Engineer: The target is a LexA family protein from an unclassified Clostridium.

Target sequence: MARNFKQSFFLRIKGETMINKSINDGDYVVINKQDCANIGDIVAVDIEGDATLKTYKTMGGKILLMPENDDYEPIMLEEEQFSIIGVAVGIIKEN

Starting nanobody, numbered sequentially along the chain: EVQLVESGGGLVQPGGSLRLSCAASGGTFSDTIMGWFRQAPGKEREFVAAIRFRNGAAAYADSVKGRFTISADNSKNTAYLQMNSLKPEDTAVYYCAKPKSRYSLDWGQGTLVTVSS

Here is the predicted structure of the unmutated complex.
């Protein structure tokens, strides 16, 4: 990696999984690349080869990846079942 | 082949102001984002501000809200960062960036801002 220099990127949002956090289709989210997160962070995670946003939580020693939309179900995982791409640090609205 | 050139860094006293520029070369960027990140000595790089050229929508890190303003001039493919009420903790190398791929950015070379008495 570049000499103590974290990579970051702007993720274009597709879909509605995070609408309760006012992150909507067509928005961009600023992602700081990192492999760990704090409880409550909005994380970009790799699921099935595509980045998706979830709120990072734990329950009973397991990782809970929470969508922020009542129509979607949480995903409960062991640490080795997913990878964190990074943590959201900003939102750039479509509108 | 897009190139990003930052300018406007320098030495300034606490409470002062500076304006950074980031000029992109290589064409029209009508629906792109340009952002500013900074890295202080011994610290990790952090997001500062970003602007979407199409509509002027902007995002700011909490640490700079109300003091910094990002703007764009689409005709010049240039983003500006107006930094007011500067504090010693704003001392850093400031990097301009724009999307390169889905998970990466193109980076400028950086411009040093030093806020000191």
């Amino acid at each position: 990696m570049a000499r103590n220099f974290k990579q970051s990127f702007f993720l274009r949002i597709k879909g509605e999984t995070m609408i309760n956090k006012s992150i909507n289709d067509g928005d961009y989210v600023v992602i700081n690349k990192q492999d760990c997160a704090n409880i409550g962070d909005i994380v970009a995670v790799d699921i099935e080869g595509d980045a998706t946003l979830k709120t990072y939580k734990t329950m009973g020693g397991k990782i809970l990846l929470m969508p922020e939309n009542d129509d979607y179900e949480p995903i409960m995982l062991e640490e080795e079942q997913f990878s964190i791409i990074g943590v959201a640090v900003g939102i750039i609205k479509e509108n | 082949e897009v190139q990003l050139v930052e300018s406007g860094g320098g030495l300034v006293q606490p409470g002062g102001s500076l304006r950074l520029s980031c000029a992109a070369s290589g064409g029209t960027f009508s629906d792109t984002i340009m952002g500013w990140f900074r890295q202080a000595p011994g610290k990790e790089r952090e997001f500062v501000a970003a602007i979407r050229f199409r509509n002027g929508a902007a995002a700011y890190a909490d640490s700079v809200k109300g003091r910094f303003t990002i703007s764009a001039d689409n005709s010049k493919n240039t983003a500006y960062l107006q930094m007011n009420s500067l504090k010693p903790e704003d001392t850093a190398v400031y990097y301009c960036a724009k999307p390169k791929s889905r998970y990466s950015l193109d980076w400028g070379q950086g411009t040093l801002v030093t806020v000191s008495s």

All structures and binding effects discussed here are predicted by computation, not measured.

What happens with L105T? This CDR3 leucine rests against the target's S8, F9 and F10.

Analyst: The modelled interface improves, so this mutant becomes the working design. T105 gives up the leucine's packing but hydrogen-bonds to the backbone of target S8. The binder's R102 also gains a bond to target R12's backbone, and its A97 meets target F10. A small polar side chain probably suits the exposed backbone along this strand.

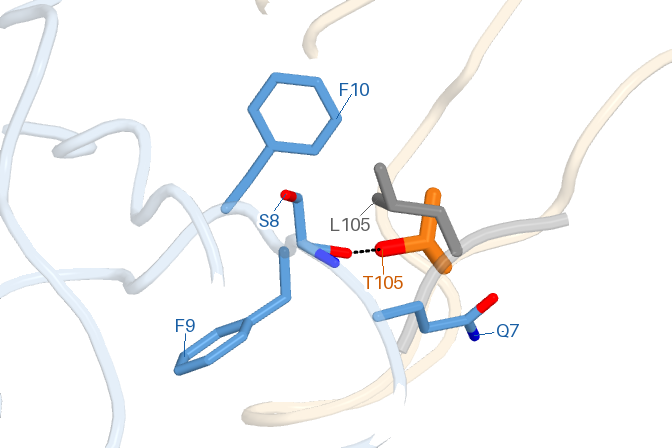
L105T beside target Q7, S8, F9 and F10, with the old side chain gray, the new one orange and target residues blue. Dashes in these pictures mark polar contacts in a single prediction; the text goes by what most predictions agree on, which may be fewer bonds.

Engineer: What about A97V, at the base of CDR3, where the alanine now touches target F10?

Analyst: This replacement improves the modelled interface and is carried forward. V97 keeps the contact, while the binder's A50 trades target I92 for F10. The larger nonpolar side chain likely fills the space beside that aromatic ring more snugly.

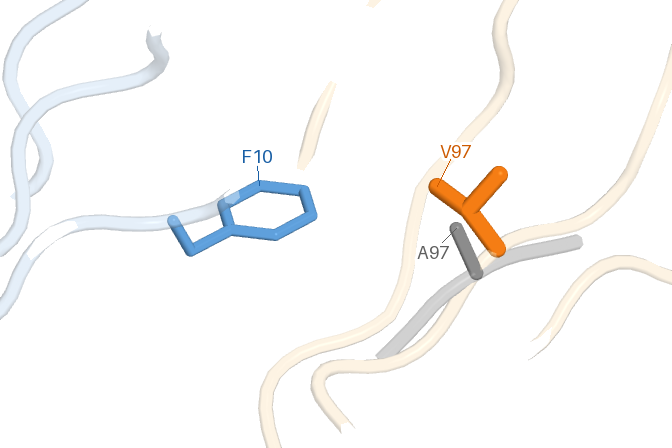
A97V next to target F10.

Engineer: Y103 in CDR3 lies against target F5, F9, L11, D50 and A51, hydrogen-bonding to D50 and the backbone of A51. How does Y103N fare?

Analyst: The modelled interface deteriorates sharply, and tyrosine stays. The mutant cannot be placed reliably on the target, so its contacts are unknown. Asparagine is presumably too short to cover that nonpolar patch and reach the polar partners.

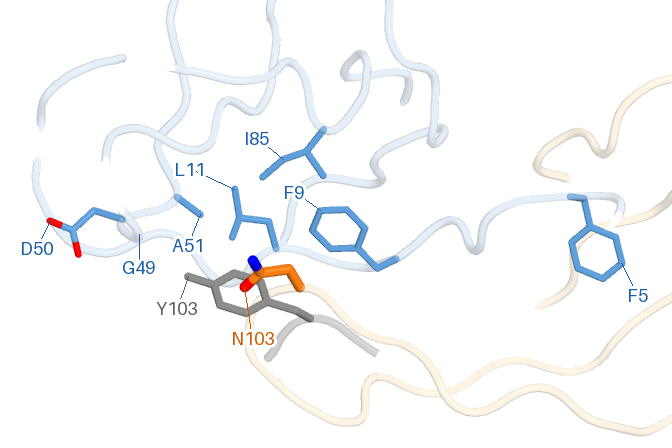
Y103N with target F5, F9, L11, G49, D50, A51 and I85.

Engineer: Its CDR3 neighbor S104 only grazes target Q7 and F9. What does S104G do?

Analyst: It causes a large deterioration, with no dependable predicted binding arrangement, so serine is retained. Such faint contacts don't explain the result. Glycine may loosen the loop between the binder's Y103 and T105.

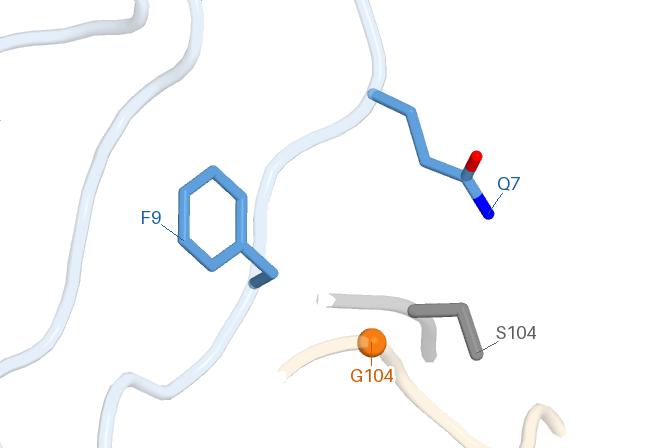
S104G near target Q7 and F9.

Engineer: In CDR2, N55 hydrogen-bonds to the backbone of target K93 and E94. And with N55G?

Analyst: The modelled interface becomes much worse, and the replacement is dropped. The position of this mutant on the target is uncertain. Glycine has no side-chain amide, so it probably loses a hold on the target's C-terminal tail.

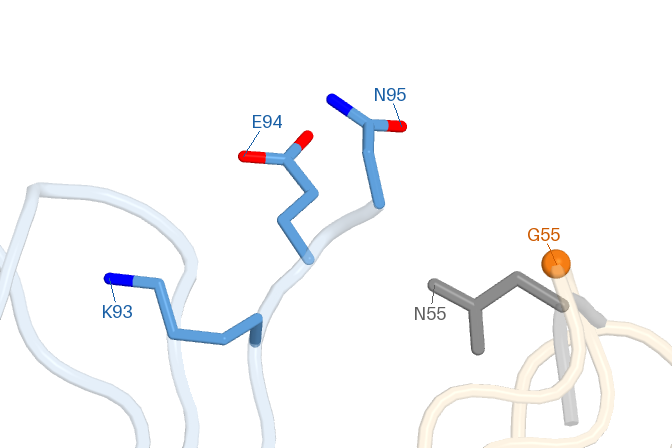
N55G beside target K93, E94 and N95.

Engineer: P99 in CDR3 sits against target F10. What comes of P99K?

Analyst: An improvement in the modelled interface, so K99 joins T105 and V97 in the working design. The lysine lies against both target F10 and Y28. The binder's D31 gains a hydrogen bond to Y28, and its T105 now contacts target F9 and F10. Lysine's long hydrocarbon stem plausibly spans the two rings while leaving its charge exposed.

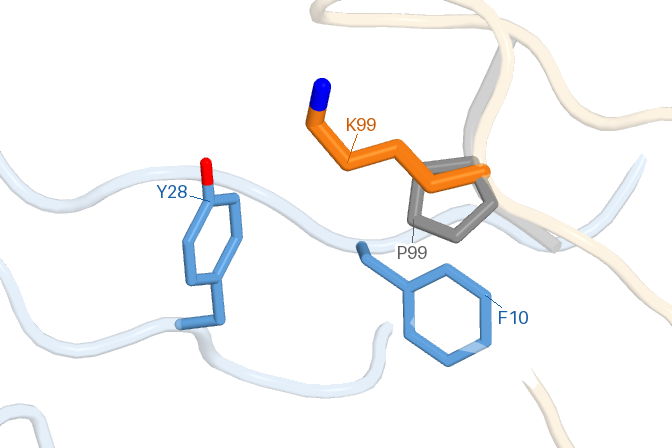
P99K with target F10 and Y28.

Engineer: In this design, Y103 contacts target F5, F9, L11 and A51 and still bonds to D50 and the A51 backbone. How does Y103R compare?

Analyst: The modelled interface deteriorates, so arginine is not adopted. R103 keeps only target F9, and the neighboring binder residue R102 loses target L11 and its bond to the R12 backbone. Arginine could in principle pair with D50, but no salt bridge appears. The site seems to need tyrosine's shape more than a complementary charge.

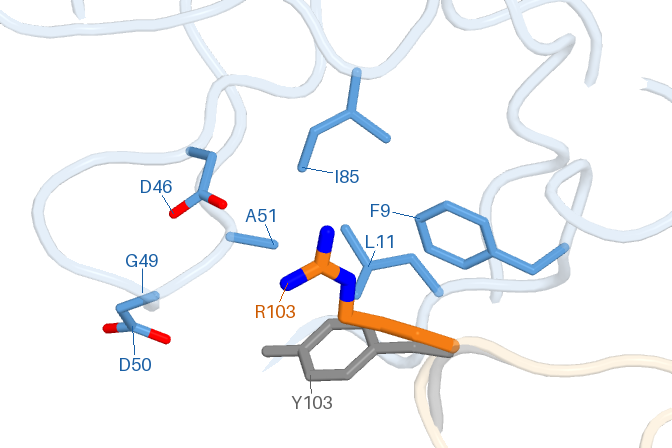
Y103R among target F9, L11, D46, G49, D50, A51 and I85.

Engineer: And Y103L, putting a purely nonpolar side chain where tyrosine meets that same patch?

Analyst: Tyrosine stays, because the modelled interface gets worse. L103 touches only target F9, and the binder's R102 again loses its grip. New salt bridges from the binder's R52 and R54 to target E94 don't compensate. Hydrophobicity alone appears insufficient without the ring's reach and its hydroxyl.

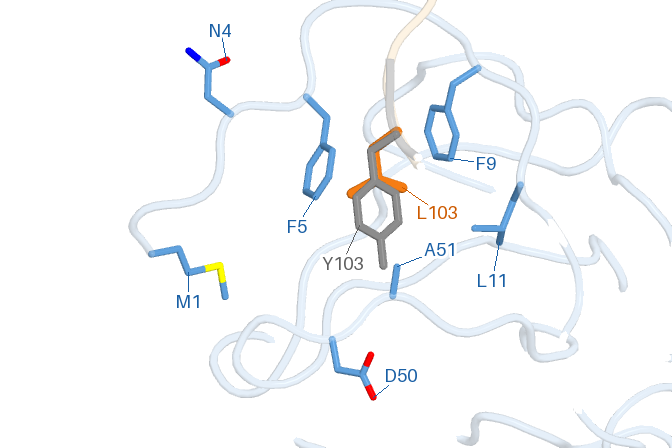
Y103L with target M1, N4, F5, F9, L11, D50 and A51.

Engineer: I33 in CDR1 leans on target F10 and Y28. What is the effect of I33A?

Analyst: The modelled interface holds about level, and the working design keeps isoleucine. A33 still touches both rings. The binder's D31 and K99 gain backbone-mediated hydrogen bonds with target Y28 and F10 respectively, and its R54 pairs with target E94. Either the extra bulk matters little or those gains offset its loss.

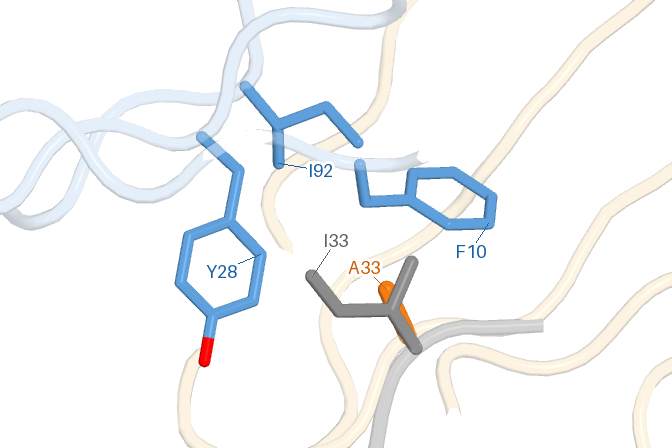
I33A near target F10, Y28 and I92.

Engineer: What does Y103N do with K99 present, given the tyrosine's contacts from target F5 through to D50 and A51?

Analyst: The modelled interface deteriorates, and the mutant is set aside. This time there is a predicted arrangement, in which N103 lies against target N4 and F5. The bonds to D50 and A51 vanish, as does binder R102's hold on target L11 and R12. Asparagine apparently cannot bridge the site.

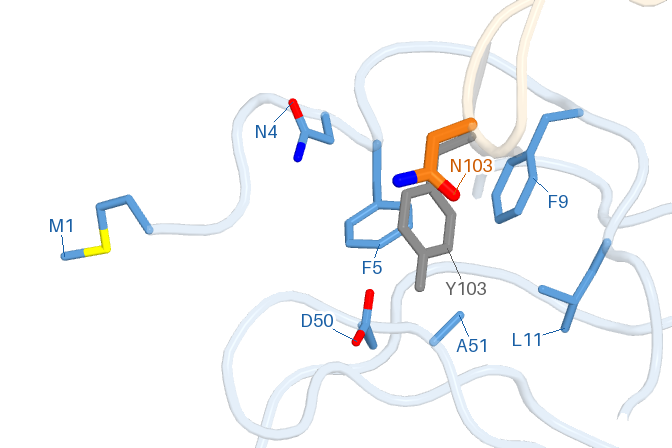
Y103N with target M1, N4, F5, F9, L11, D50 and A51.

Engineer: A59 in CDR2 nestles against target G90. How does A59G turn out?

Analyst: It brings a large deterioration in the modelled interface, so alanine remains. G59 merely brushes target I91 and I92. The binder's F47 takes over at G90, but its N55 and R102 lose bonds to the backbones of target K93 and R12. The alanine methyl may fill the hollow over G90 and help seat the whole nanobody.

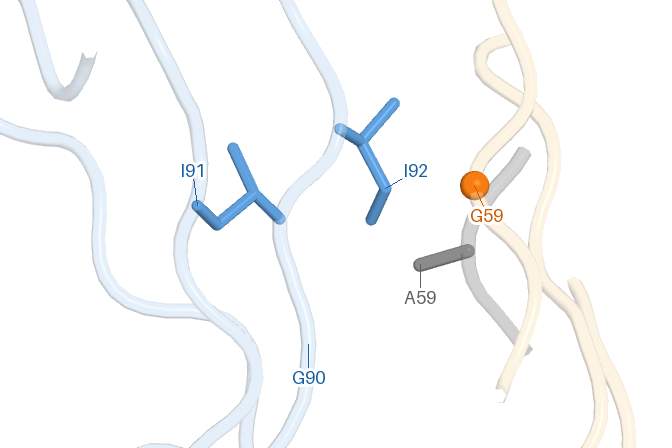
A59G beside target G90, I91 and I92.

Engineer: K99 in CDR3 spans target F10 and Y28. What if K99E reverses its charge?

Analyst: The modelled interface deteriorates severely, and lysine is kept. E99 touches F10 but not Y28. The binder's D31 loses its bond to Y28, and its R52 loses target I92 and the bond to the G26 backbone. Glutamate's shorter stem probably covers the rings less well, and its charge may repel D31.

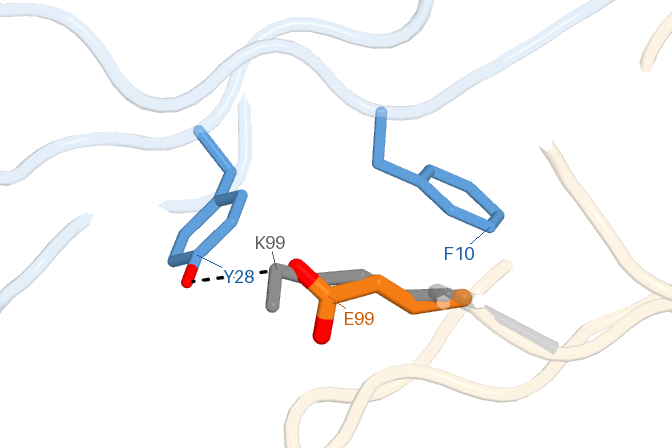
K99E with target F10 and Y28.

Engineer: R54 in CDR2 has no persistent target contact in the working design. What about R54S?

Analyst: The modelled interface is essentially unchanged, and the replacement is not carried forward. S54 makes no lasting contact either. The arginine's salt bridge to target E94 comes and goes between designs, which suggests it contributes little.

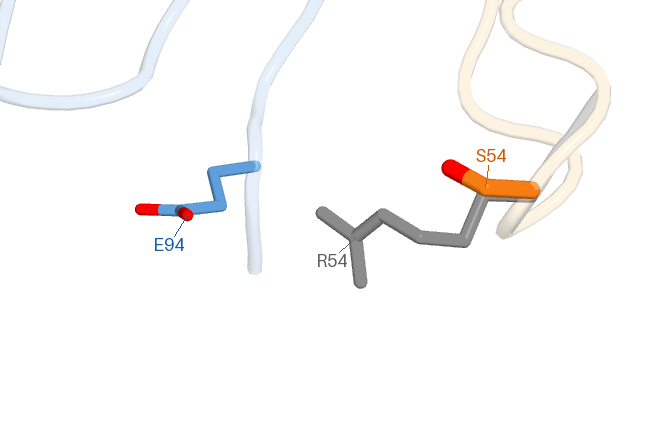
R54S near target E94.

Engineer: D31 in CDR1 touches target Y28 and hydrogen-bonds to it. How does D31E do?

Analyst: There is no real change in the modelled interface, so aspartate stays. E31 makes the same contacts. The binder's R52 and R54 form salt bridges with target E94, while its R102 leaves target L11. Either acidic side chain seems able to reach Y28.

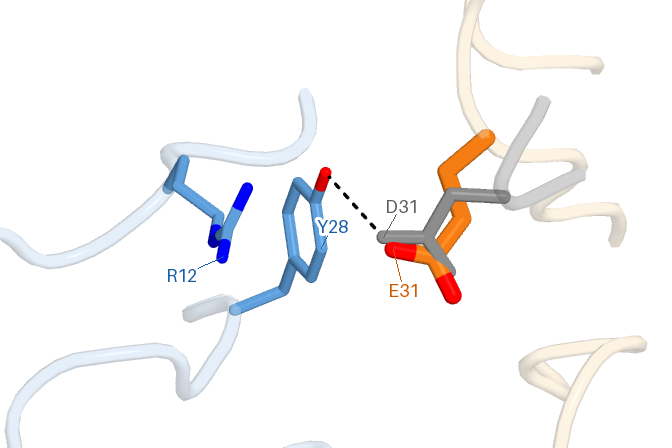
D31E with target R12 and Y28.

Engineer: What follows from N55E, where the CDR2 asparagine bonds to the backbone of target K93 and E94?

Analyst: A steep deterioration of the modelled interface, which leaves N55 in place. E55 only skims target E94, and the binder's D31 and R102 lose their bonds to target Y28 and R12. Like glycine, glutamate has no side-chain amide to donate hydrogen bonds, which is the likely shared problem. It may also be repelled by E94.

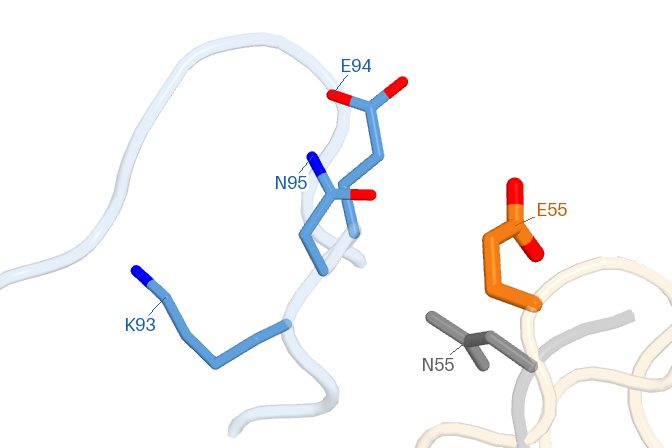
N55E beside target K93, E94 and N95.

Engineer: And I33V, at the CDR1 contact with target F10 and Y28?

Analyst: The modelled interface stays much the same, and isoleucine is retained. V33 meets both rings. Together with the alanine result, this suggests that nonpolar side chains of several sizes fit here.

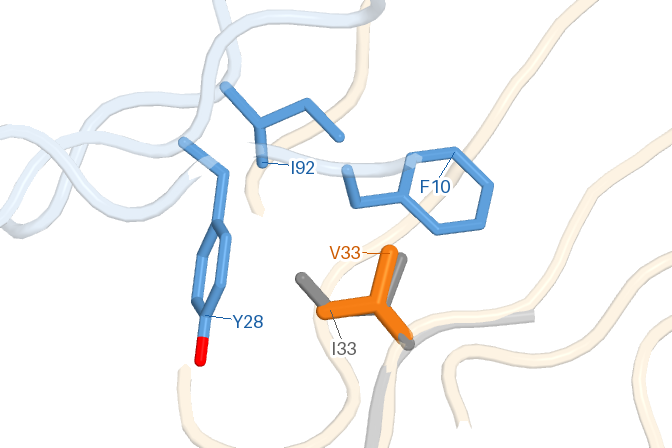
I33V near target F10, Y28 and I92.

Engineer: How about Y103Q, where the tyrosine covers target F5, F9, L11 and A51 and bonds to D50?

Analyst: With glutamine the modelled interface deteriorates, so the working design stands. Q103 contacts only target F9. Although longer than asparagine, it makes none of tyrosine's hydrogen bonds, perhaps because it lacks a rigid ring to aim its polar end.

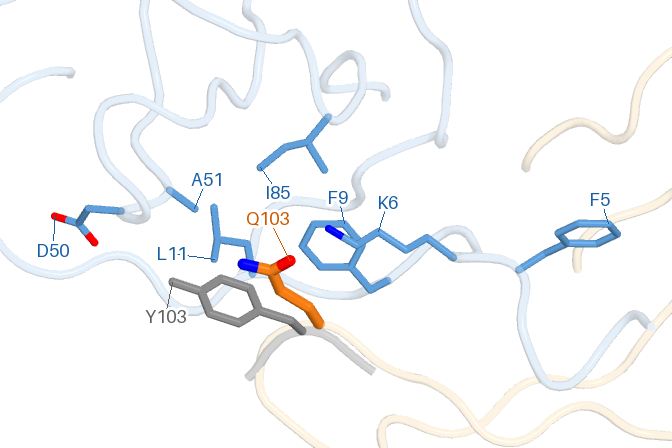
Y103Q among target F5, K6, F9, L11, D50, A51 and I85.

Engineer: What does Y103K do to that same patch and the bonds to target D50 and A51?

Analyst: It worsens the modelled interface and is discarded. K103 hydrogen-bonds to the backbone of target G49 but keeps none of tyrosine's contacts, and the binder's T105 comes away from target F9 and F10. As with arginine, positive charge seems a poor substitute for the ring.

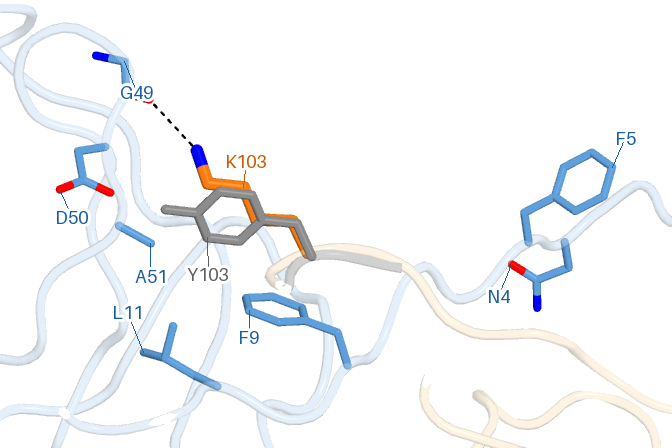
Y103K with target N4, F5, F9, L11, G49, D50 and A51.

Engineer: Which design is best overall?

Analyst: The one with L105T+A97V+P99K. Its modelled interface is confidently predicted and greatly improved over the start.

Final sequence: EVQLVESGGGLVQPGGSLRLSCAASGGTFSDTIMGWFRQAPGKEREFVAAIRFRNGAAAYADSVKGRFTISADNSKNTAYLQMNSLKPEDTAVYYCVKKKSRYSTDWGQGTLVTVSS

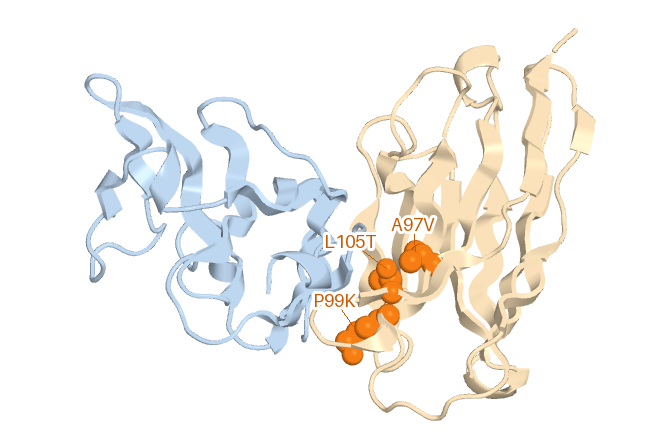
The whole final complex, with the target pale blue, the binder pale orange and side chains that differ from the start as orange spheres.

Engineer: What does this target want from a binder?

Analyst: The predictions favor close cover of target F10 and Y28, with valine at binder position 97 and lysine's long stem at 99. Along the target stretch from S8 to R12, they favor backbone hydrogen bonds, as made by the binder's T105 and R102. Binder position 103 does best with tyrosine, which combines a ring against target F5, F9 and L11 with bonds to D50 and A51. On the other side, the predictions favor asparagine at binder position 55 for the target's K93 and E94 backbone, and alanine at 59 over target G90.

Binder positions 31, 33 and 54 tolerate the replacements tried, without gain. The predictions argue against glycine at binder positions 55, 59 and 104, glutamate at 55 and 99, and trading Y103 for an aliphatic, amide or positively charged side chain.